Mutating a nanobody against a phage tail assembly protein

The target is a phage tail assembly protein from Gallibacterium anatis, or possibly one domain of it: MKKVALTQGLRRGDTTIDEIEVFRPNVMSLKGLKLIEVLSADVNAIGVLLPRITSPSLSKAEVQALDVTDFVELTTAVLSFFNNKDETETMYA

The binder is a nanobody, numbered sequentially along its chain, and starts as: QVQLVESGGGLVQAGDSLRLSCAASGLTGRILFMGWFRQAPGREREFVASITYKGDTFYGTDSVKGRFAISRDNAKNTMYLQMNSLKPEDTAVYYCAALVSDPDGSLKKYWGQGTQVTVSS

Folding the sequences together gives this model.
Amino acid sequence: MKKVALTQGLRRGDTTIDEIEVFRPNVMSLKGLKLIEVLSADVNAIGVLLPRITSPSLSKAEVQALDVTDFVELTTAVLSFFNNKDETETMYA
Amino acid sequence: QVQLVESGGGLVQAGDSLRLSCAASGLTGRILFMGWFRQAPGREREFVASITYKGDTFYGTDSVKGRFAISRDNAKNTMYLQMNSLKPEDTAVYYCAALVSDPDGSLKKYWGQGTQVTVSS
């Protein structure tokens, strides 16, 4: 899981969500998604994926309402699970 | 209208280097993410590398490790892929993609038309 700080945040009632936990996707959370669309930061694909892997759980409408830099920070956390960014020194043959 | 134009592809020998460029023009807003993808004949398009507006970089795991480097020149709205120690398995059409914020607050993804890289043994 990766914690993501939101700069603008997301209003939910009388609170503002400014930190979201993003969990590693699995086969179930990726069901129905094309990996190429996720890895290319497609707004619709990310809008389907983030609700399945966030805490607090975002709705698709909330993802579409995010400030664009907050959207990219959340997408960055998703991409890090596929590309081993946190293990920057890992080498593949 | 936003356009992405790849260049720098060509025919090279195994062990050679190439530098691909992706120039963005007609921008209506800020480029938040750019990436390189490739598609070899008979295969699905696969992720190669990406870079965010903050300079965070990501690489595909198996075929590009340690050989490719992504970078961007913010002043020119251009992304680069330095490809070293090229192998025949790197033969593919290389596509760039960019995520651009429009003035109306929407995010749009754009793809280039691709540039061919052919590596002969």

All structures and binding outcomes here are computed predictions, and none comes from an assay.

The first mutant changes F to V at position 33 in the binder's CDR1, where the ring rests against target S40, A41 and L79. Versus the parent sequence, it is predicted to bind worse. V33 loses all three contacts and only grazes target V72, so valine is probably too small to fill the space.

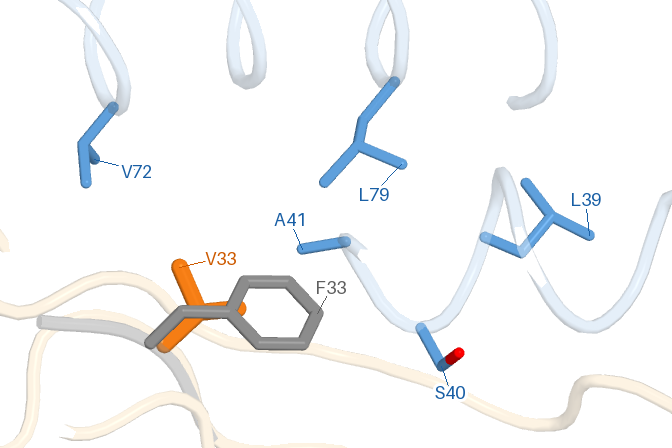
F to V at position 33, with the old side chain gray, the new one orange, and target residues including S40, A41 and L79 blue. Each close-up shows one of several predicted models, with close polar atoms joined by dashes; the description keeps to bonds found in a majority of the models.

Next is L to F at position 107 in CDR3, where leucine meets the hydrophobic target residues V43, V68 and F71. If this mutation goes ahead, the parent sequence is expected to remain the better binder. F107 touches the same three residues, so the contacts do not explain the loss, though a rigid ring may fit less comfortably.

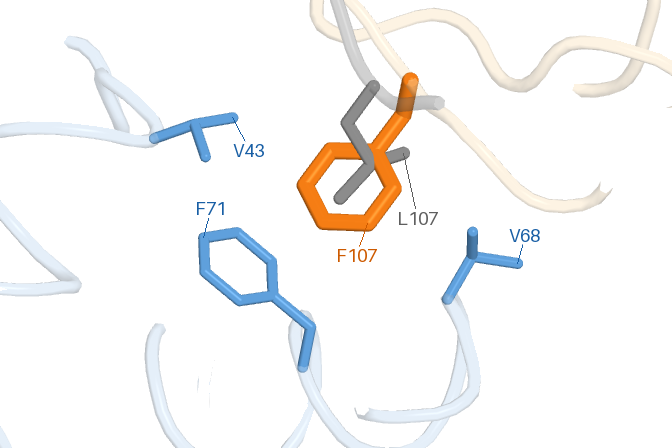
L to F at position 107, with target V43, V68 and F71.

In CDR2, Y53 lies against target T69 and V72 and hydrogen bonds to E73. Our model estimates that Y to S at position 53 diminishes binding. Serine makes no lasting contact, and binder L32 and L107 both slip off target V68. Tyrosine likely matters because it supplies both a broad surface and a far-reaching hydroxyl.

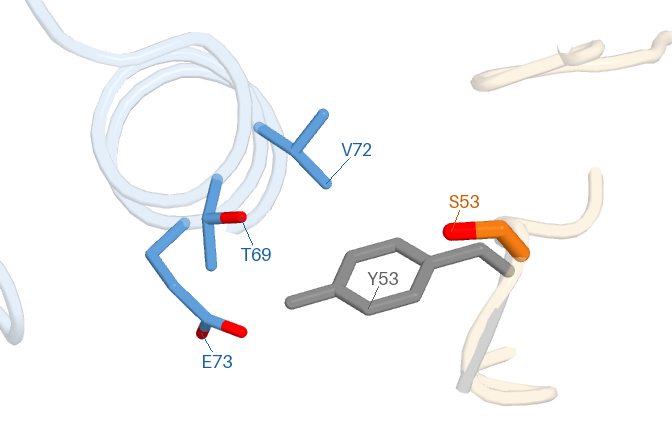
Y to S at position 53, with target T69, V72 and E73.

G105 in CDR3 only brushes target V68. When you put G to Y at position 105 into the binder, predicted affinity holds, and the parent sequence stays. The tyrosine also just brushes V68, so the extra bulk apparently finds nothing to grip.

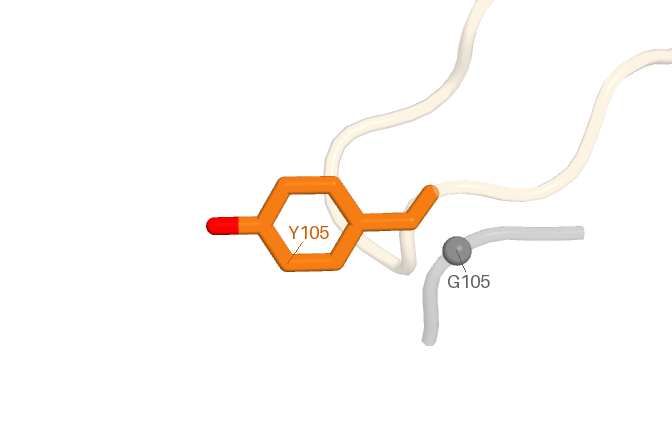
G to Y at position 105, with no target residue near enough to draw.

Another mutant changes Y to S at position 59, a CDR2 residue in faint contact with target N83. It seems from the prediction to bind about as strongly as the parent sequence, which is kept. S59 skims target N83 and N84, suggesting that the ring contributes little in this design.

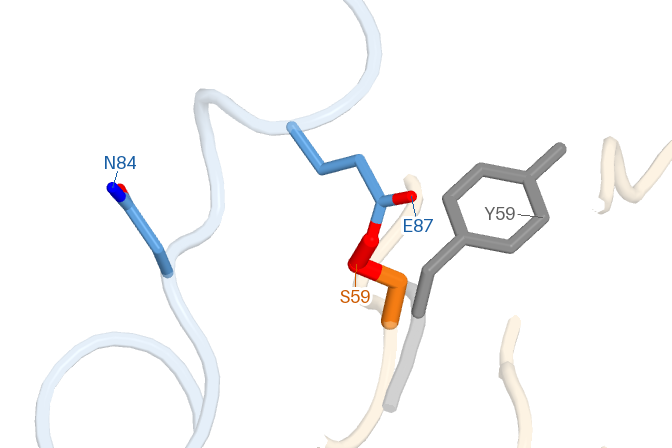
Y to S at position 59, with target N84 and E87.

We return to the phenylalanine that rests on target S40, A41 and L79, with F to N at position 33. Versus the parent sequence, this mutant is predicted to bind far worse. The model cannot place it on the target with confidence. A small polar amide is plausibly a poor substitute for a hydrophobic group here.

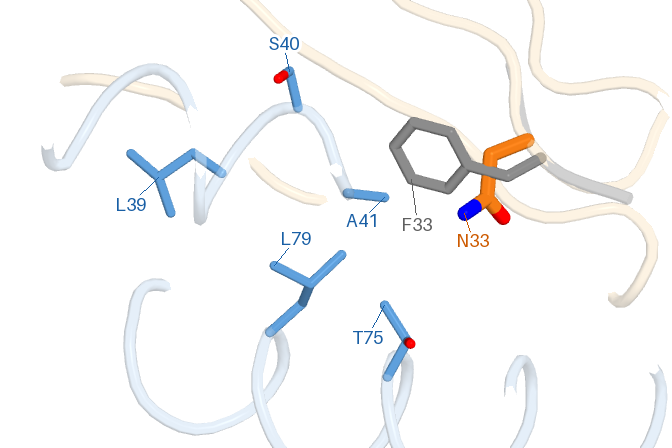
F to N at position 33, with target S40, A41, T75 and L79.

Y to K at position 53 replaces the tyrosine that touches target T69, V72 and E73. If this goes ahead, the parent sequence is expected to be the better binder by far. No reliable bound arrangement emerges. Lysine could in principle pair with E73, but like serine it lacks the ring, which may be what this site needs.

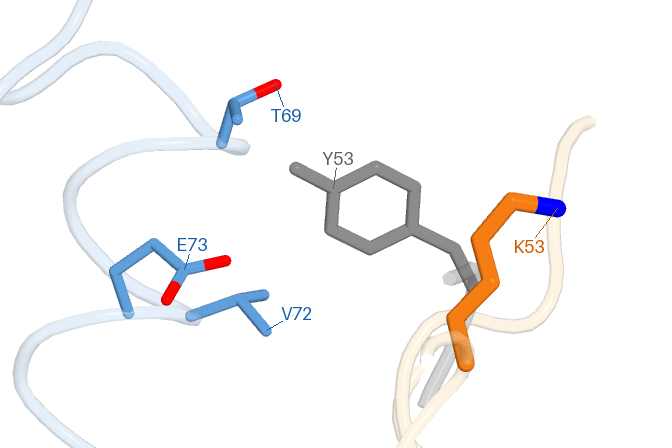
Y to K at position 53, with target T69, V72 and E73.

L32 in CDR1 sits against target V68 and V72. Our model estimates that L to K at position 32 sharply diminishes binding. The docking is too uncertain to read contacts from. Pressing a charge against two valines would probably cost it its surrounding water and offer nothing in return.

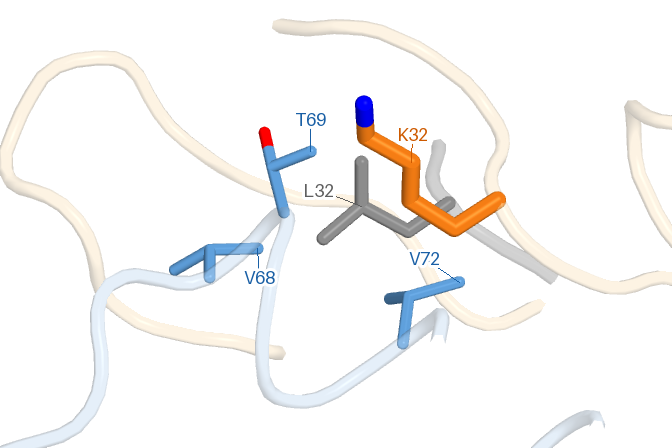
L to K at position 32, with target V68, T69 and V72.

K54 in CDR2 forms a salt bridge with target E73. When you put K to Y at position 54 into the binder, predicted affinity falls. Y54 leans on target V72, while binder Y53 loses its packing with T69 and V72, and L32 leaves V68. The mutation appears both to sacrifice a charge pair and to displace its neighbors.

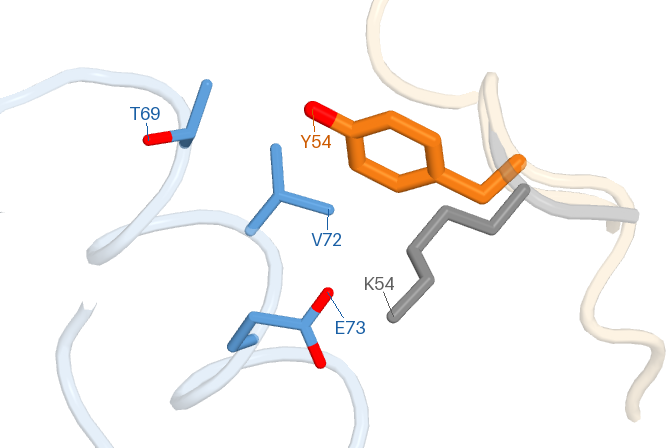
K to Y at position 54, with target T69, V72 and E73.

Now consider D to G at position 104, a CDR3 residue with no lasting target contact. This mutant seems, by prediction, to bind more strongly than the parent sequence, and it becomes the new parent. G104 makes no steady contact either. The backbone of binder Y59 gains a hydrogen bond to target N83 as F47 leaves that residue, but the same exchange occurs in the weaker V33 mutant. The contacts therefore leave the gain unexplained; added loop flexibility or the removal of a charge may help.

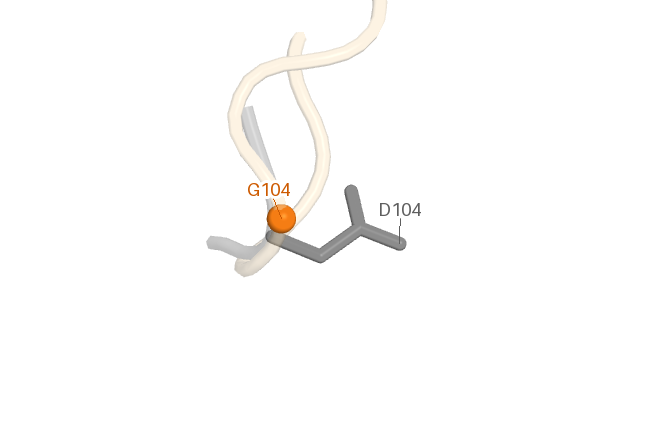
D to G at position 104, with no target residue near enough to draw.

L to E at position 107 alters the leucine that meets target V43, V68 and F71. Versus the parent sequence, the mutant is predicted to bind worse. E107 retains only V68, and a carboxylate likely suits this greasy patch poorly. Together with the phenylalanine result, this suggests that both shape and hydrophobicity count.

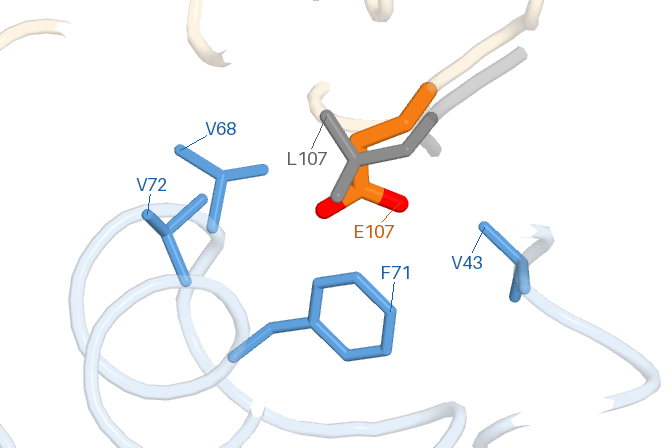
L to E at position 107, with target V43, V68, F71 and V72.

K109 in CDR3 forms salt bridges with target E37 and D42, hydrogen bonds to S40, and lies against S40 and D42. If K to N at position 109 goes ahead, the parent sequence is expected to be far outperformed, so this mutant takes its place. N109 gives up both salt bridges, stays against D42, and hydrogen bonds to the backbone of target A41 and V43. Binder S101 also settles on target V68, and binder D56 no longer sits close to the like-charged E73. A short amide fastened to the backbone may be worth more than a flexible lysine's salt bridges, which compete with water.

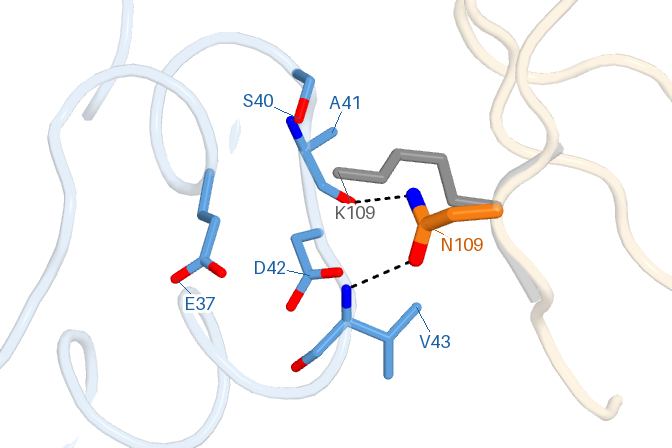
K to N at position 109, with target E37, S40, A41, D42 and V43.

The next mutant combines I to V at position 31 and F to I at position 33 in CDR1 with V to I at position 100 and S to K at position 106 in CDR3. Of the old residues, only F33 has steady target contacts, with S40, A41 and L79. Our model estimates that the combination boosts binding, and all four mutations enter the parent sequence. I33 shifts onto target V72, while the other three still make no steady contact. Binder Y59 gains contact with target K85, but Y53 loses its hydrogen bond to E73 and S101 eases off V68. No single mutation can take the credit, although position 33 evidently can do without a ring in this setting.

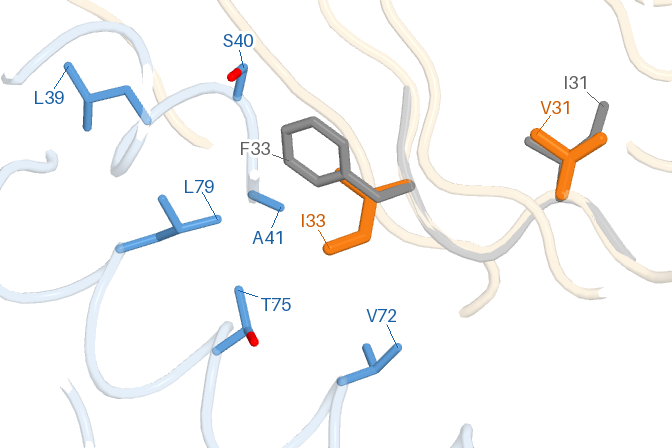
F to I at position 33 and I to V at position 31, with target S40, A41, V72 and L79.

K to R at position 54 revisits the lysine paired with target E73. When you put it into the binder, predicted affinity holds, and lysine is retained. R54 keeps the salt bridge and also lies against E73. Given the tyrosine result, the positive charge probably matters more than which residue carries it.

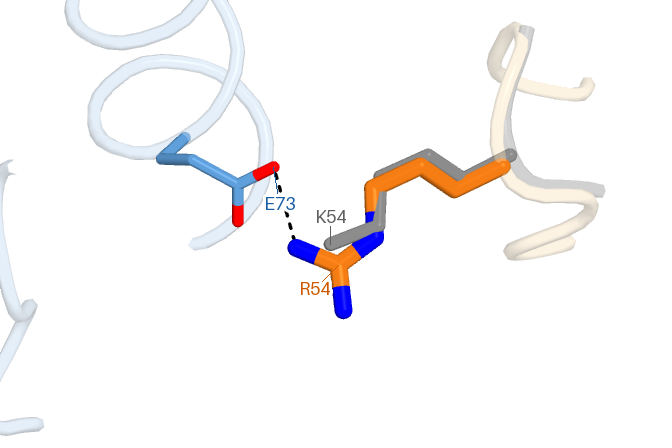
K to R at position 54, with target E73.

Another combination makes D to E at position 56 in CDR2, with I to V at position 100, G to D at position 104 and N to H at position 109 in CDR3. D56 grazes target T76, I100 and G104 have no steady contacts, and N109 holds the backbone of A41 and V43. This mutant seems, by prediction, to bind far less strongly than the parent sequence. H109 trades those backbone bonds for hydrogen bonds to target S40, while contacts at the other three positions are unchanged. Losing the asparagine and restoring D104 are both plausible causes, but their effects cannot be separated.

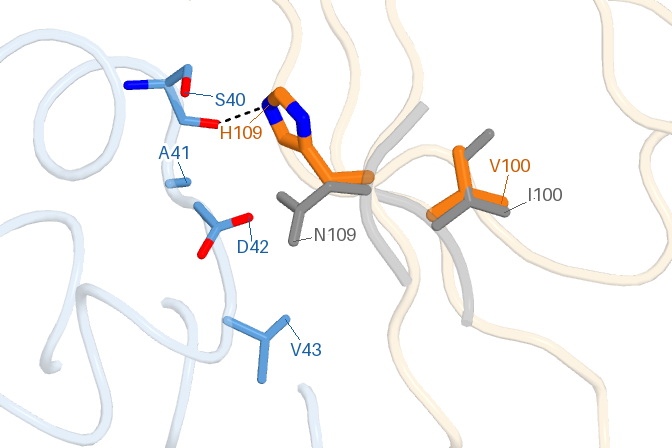
N to H at position 109 and I to V at position 100, with target S40, A41, D42 and V43.

We then combine L to I at position 32, I to L at position 33, T to P at position 57 and S to D at position 101. In the parent, L32 rests on target V68 and V72, I33 rests on V72, T57 in CDR2 skims N83 and K85, and S101 skims V68. Versus the parent sequence, this mutant is predicted to bind far worse. I32 keeps both valines, L33 moves to target L79, P57 only skims N83, and D101 presses on V68. Binder Y59 loses target K85. A charge against valine, or a proline constraining CDR2, could be responsible, but neither is tested alone.

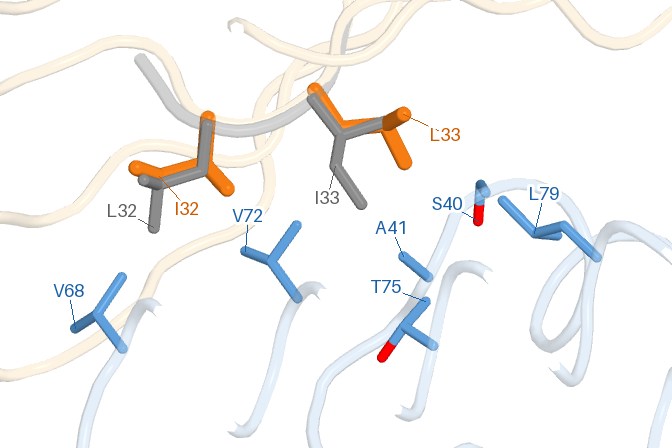
I to L at position 33 and L to I at position 32, with target V68, V72 and L79.

S50 in CDR2 makes only a glancing contact with target L79. If S to G at position 50 goes ahead, the parent sequence is expected to be matched as a binder, so it stays unchanged. G50 has no steady contact, and binder I33 picks up target T75. The serine apparently contributes little.

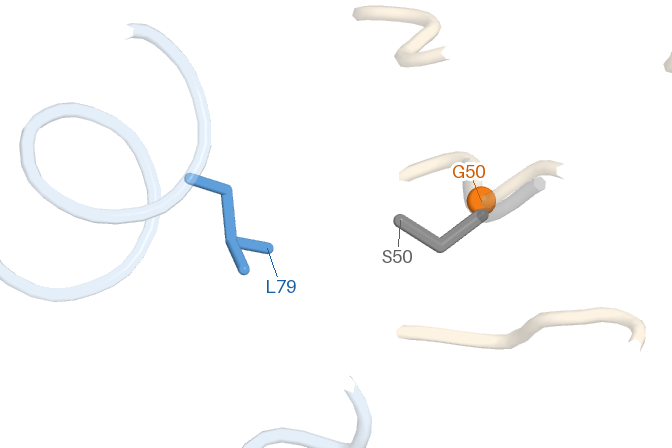
S to G at position 50, with target L79.

The best design, predicted to bind far better than the start, carries V31, I33, I100, G104, K106 and N109: QVQLVESGGGLVQAGDSLRLSCAASGLTGRVLIMGWFRQAPGREREFVASITYKGDTFYGTDSVKGRFAISRDNAKNTMYLQMNSLKPEDTAVYYCAALISDPGGKLKNYWGQGTQVTVSS

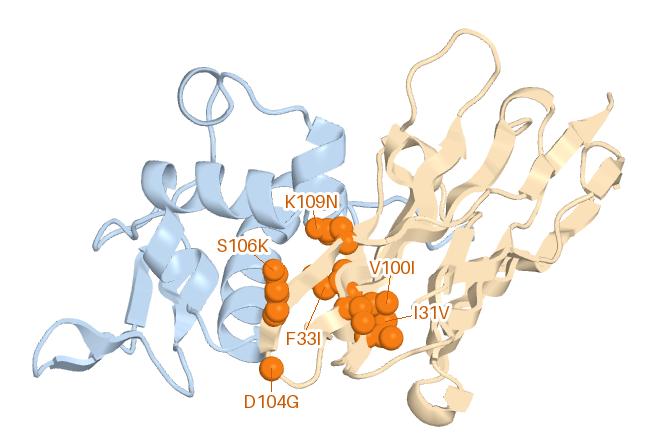
The final complex, with the target pale blue, the binder pale orange, and side chains that differ from the start as orange spheres.

For this target, the predictions favor hydrophobic side chains against the helical surface around V68, F71 and V72. In the binder, that means leucine at positions 32 and 107, tyrosine at 53, and a sizeable hydrophobic residue at 33, with L99 also reaching target F71. Framework residues F37, R45, F47 and W111 together cover target I36, L39 and S40, while binder F58 spans T76, L79, S80 and N83, although no mutant tests these positions.

Among polar contacts, the predictions favor lysine or arginine at 54 to pair with target E73, and asparagine at 109 to bond with the backbone of target A41 and V43. They also prefer glycine to aspartate at 104. They disfavor lysine at 32 or 53, serine at 53, valine or asparagine at 33, tyrosine at 54, and glutamate or phenylalanine at 107.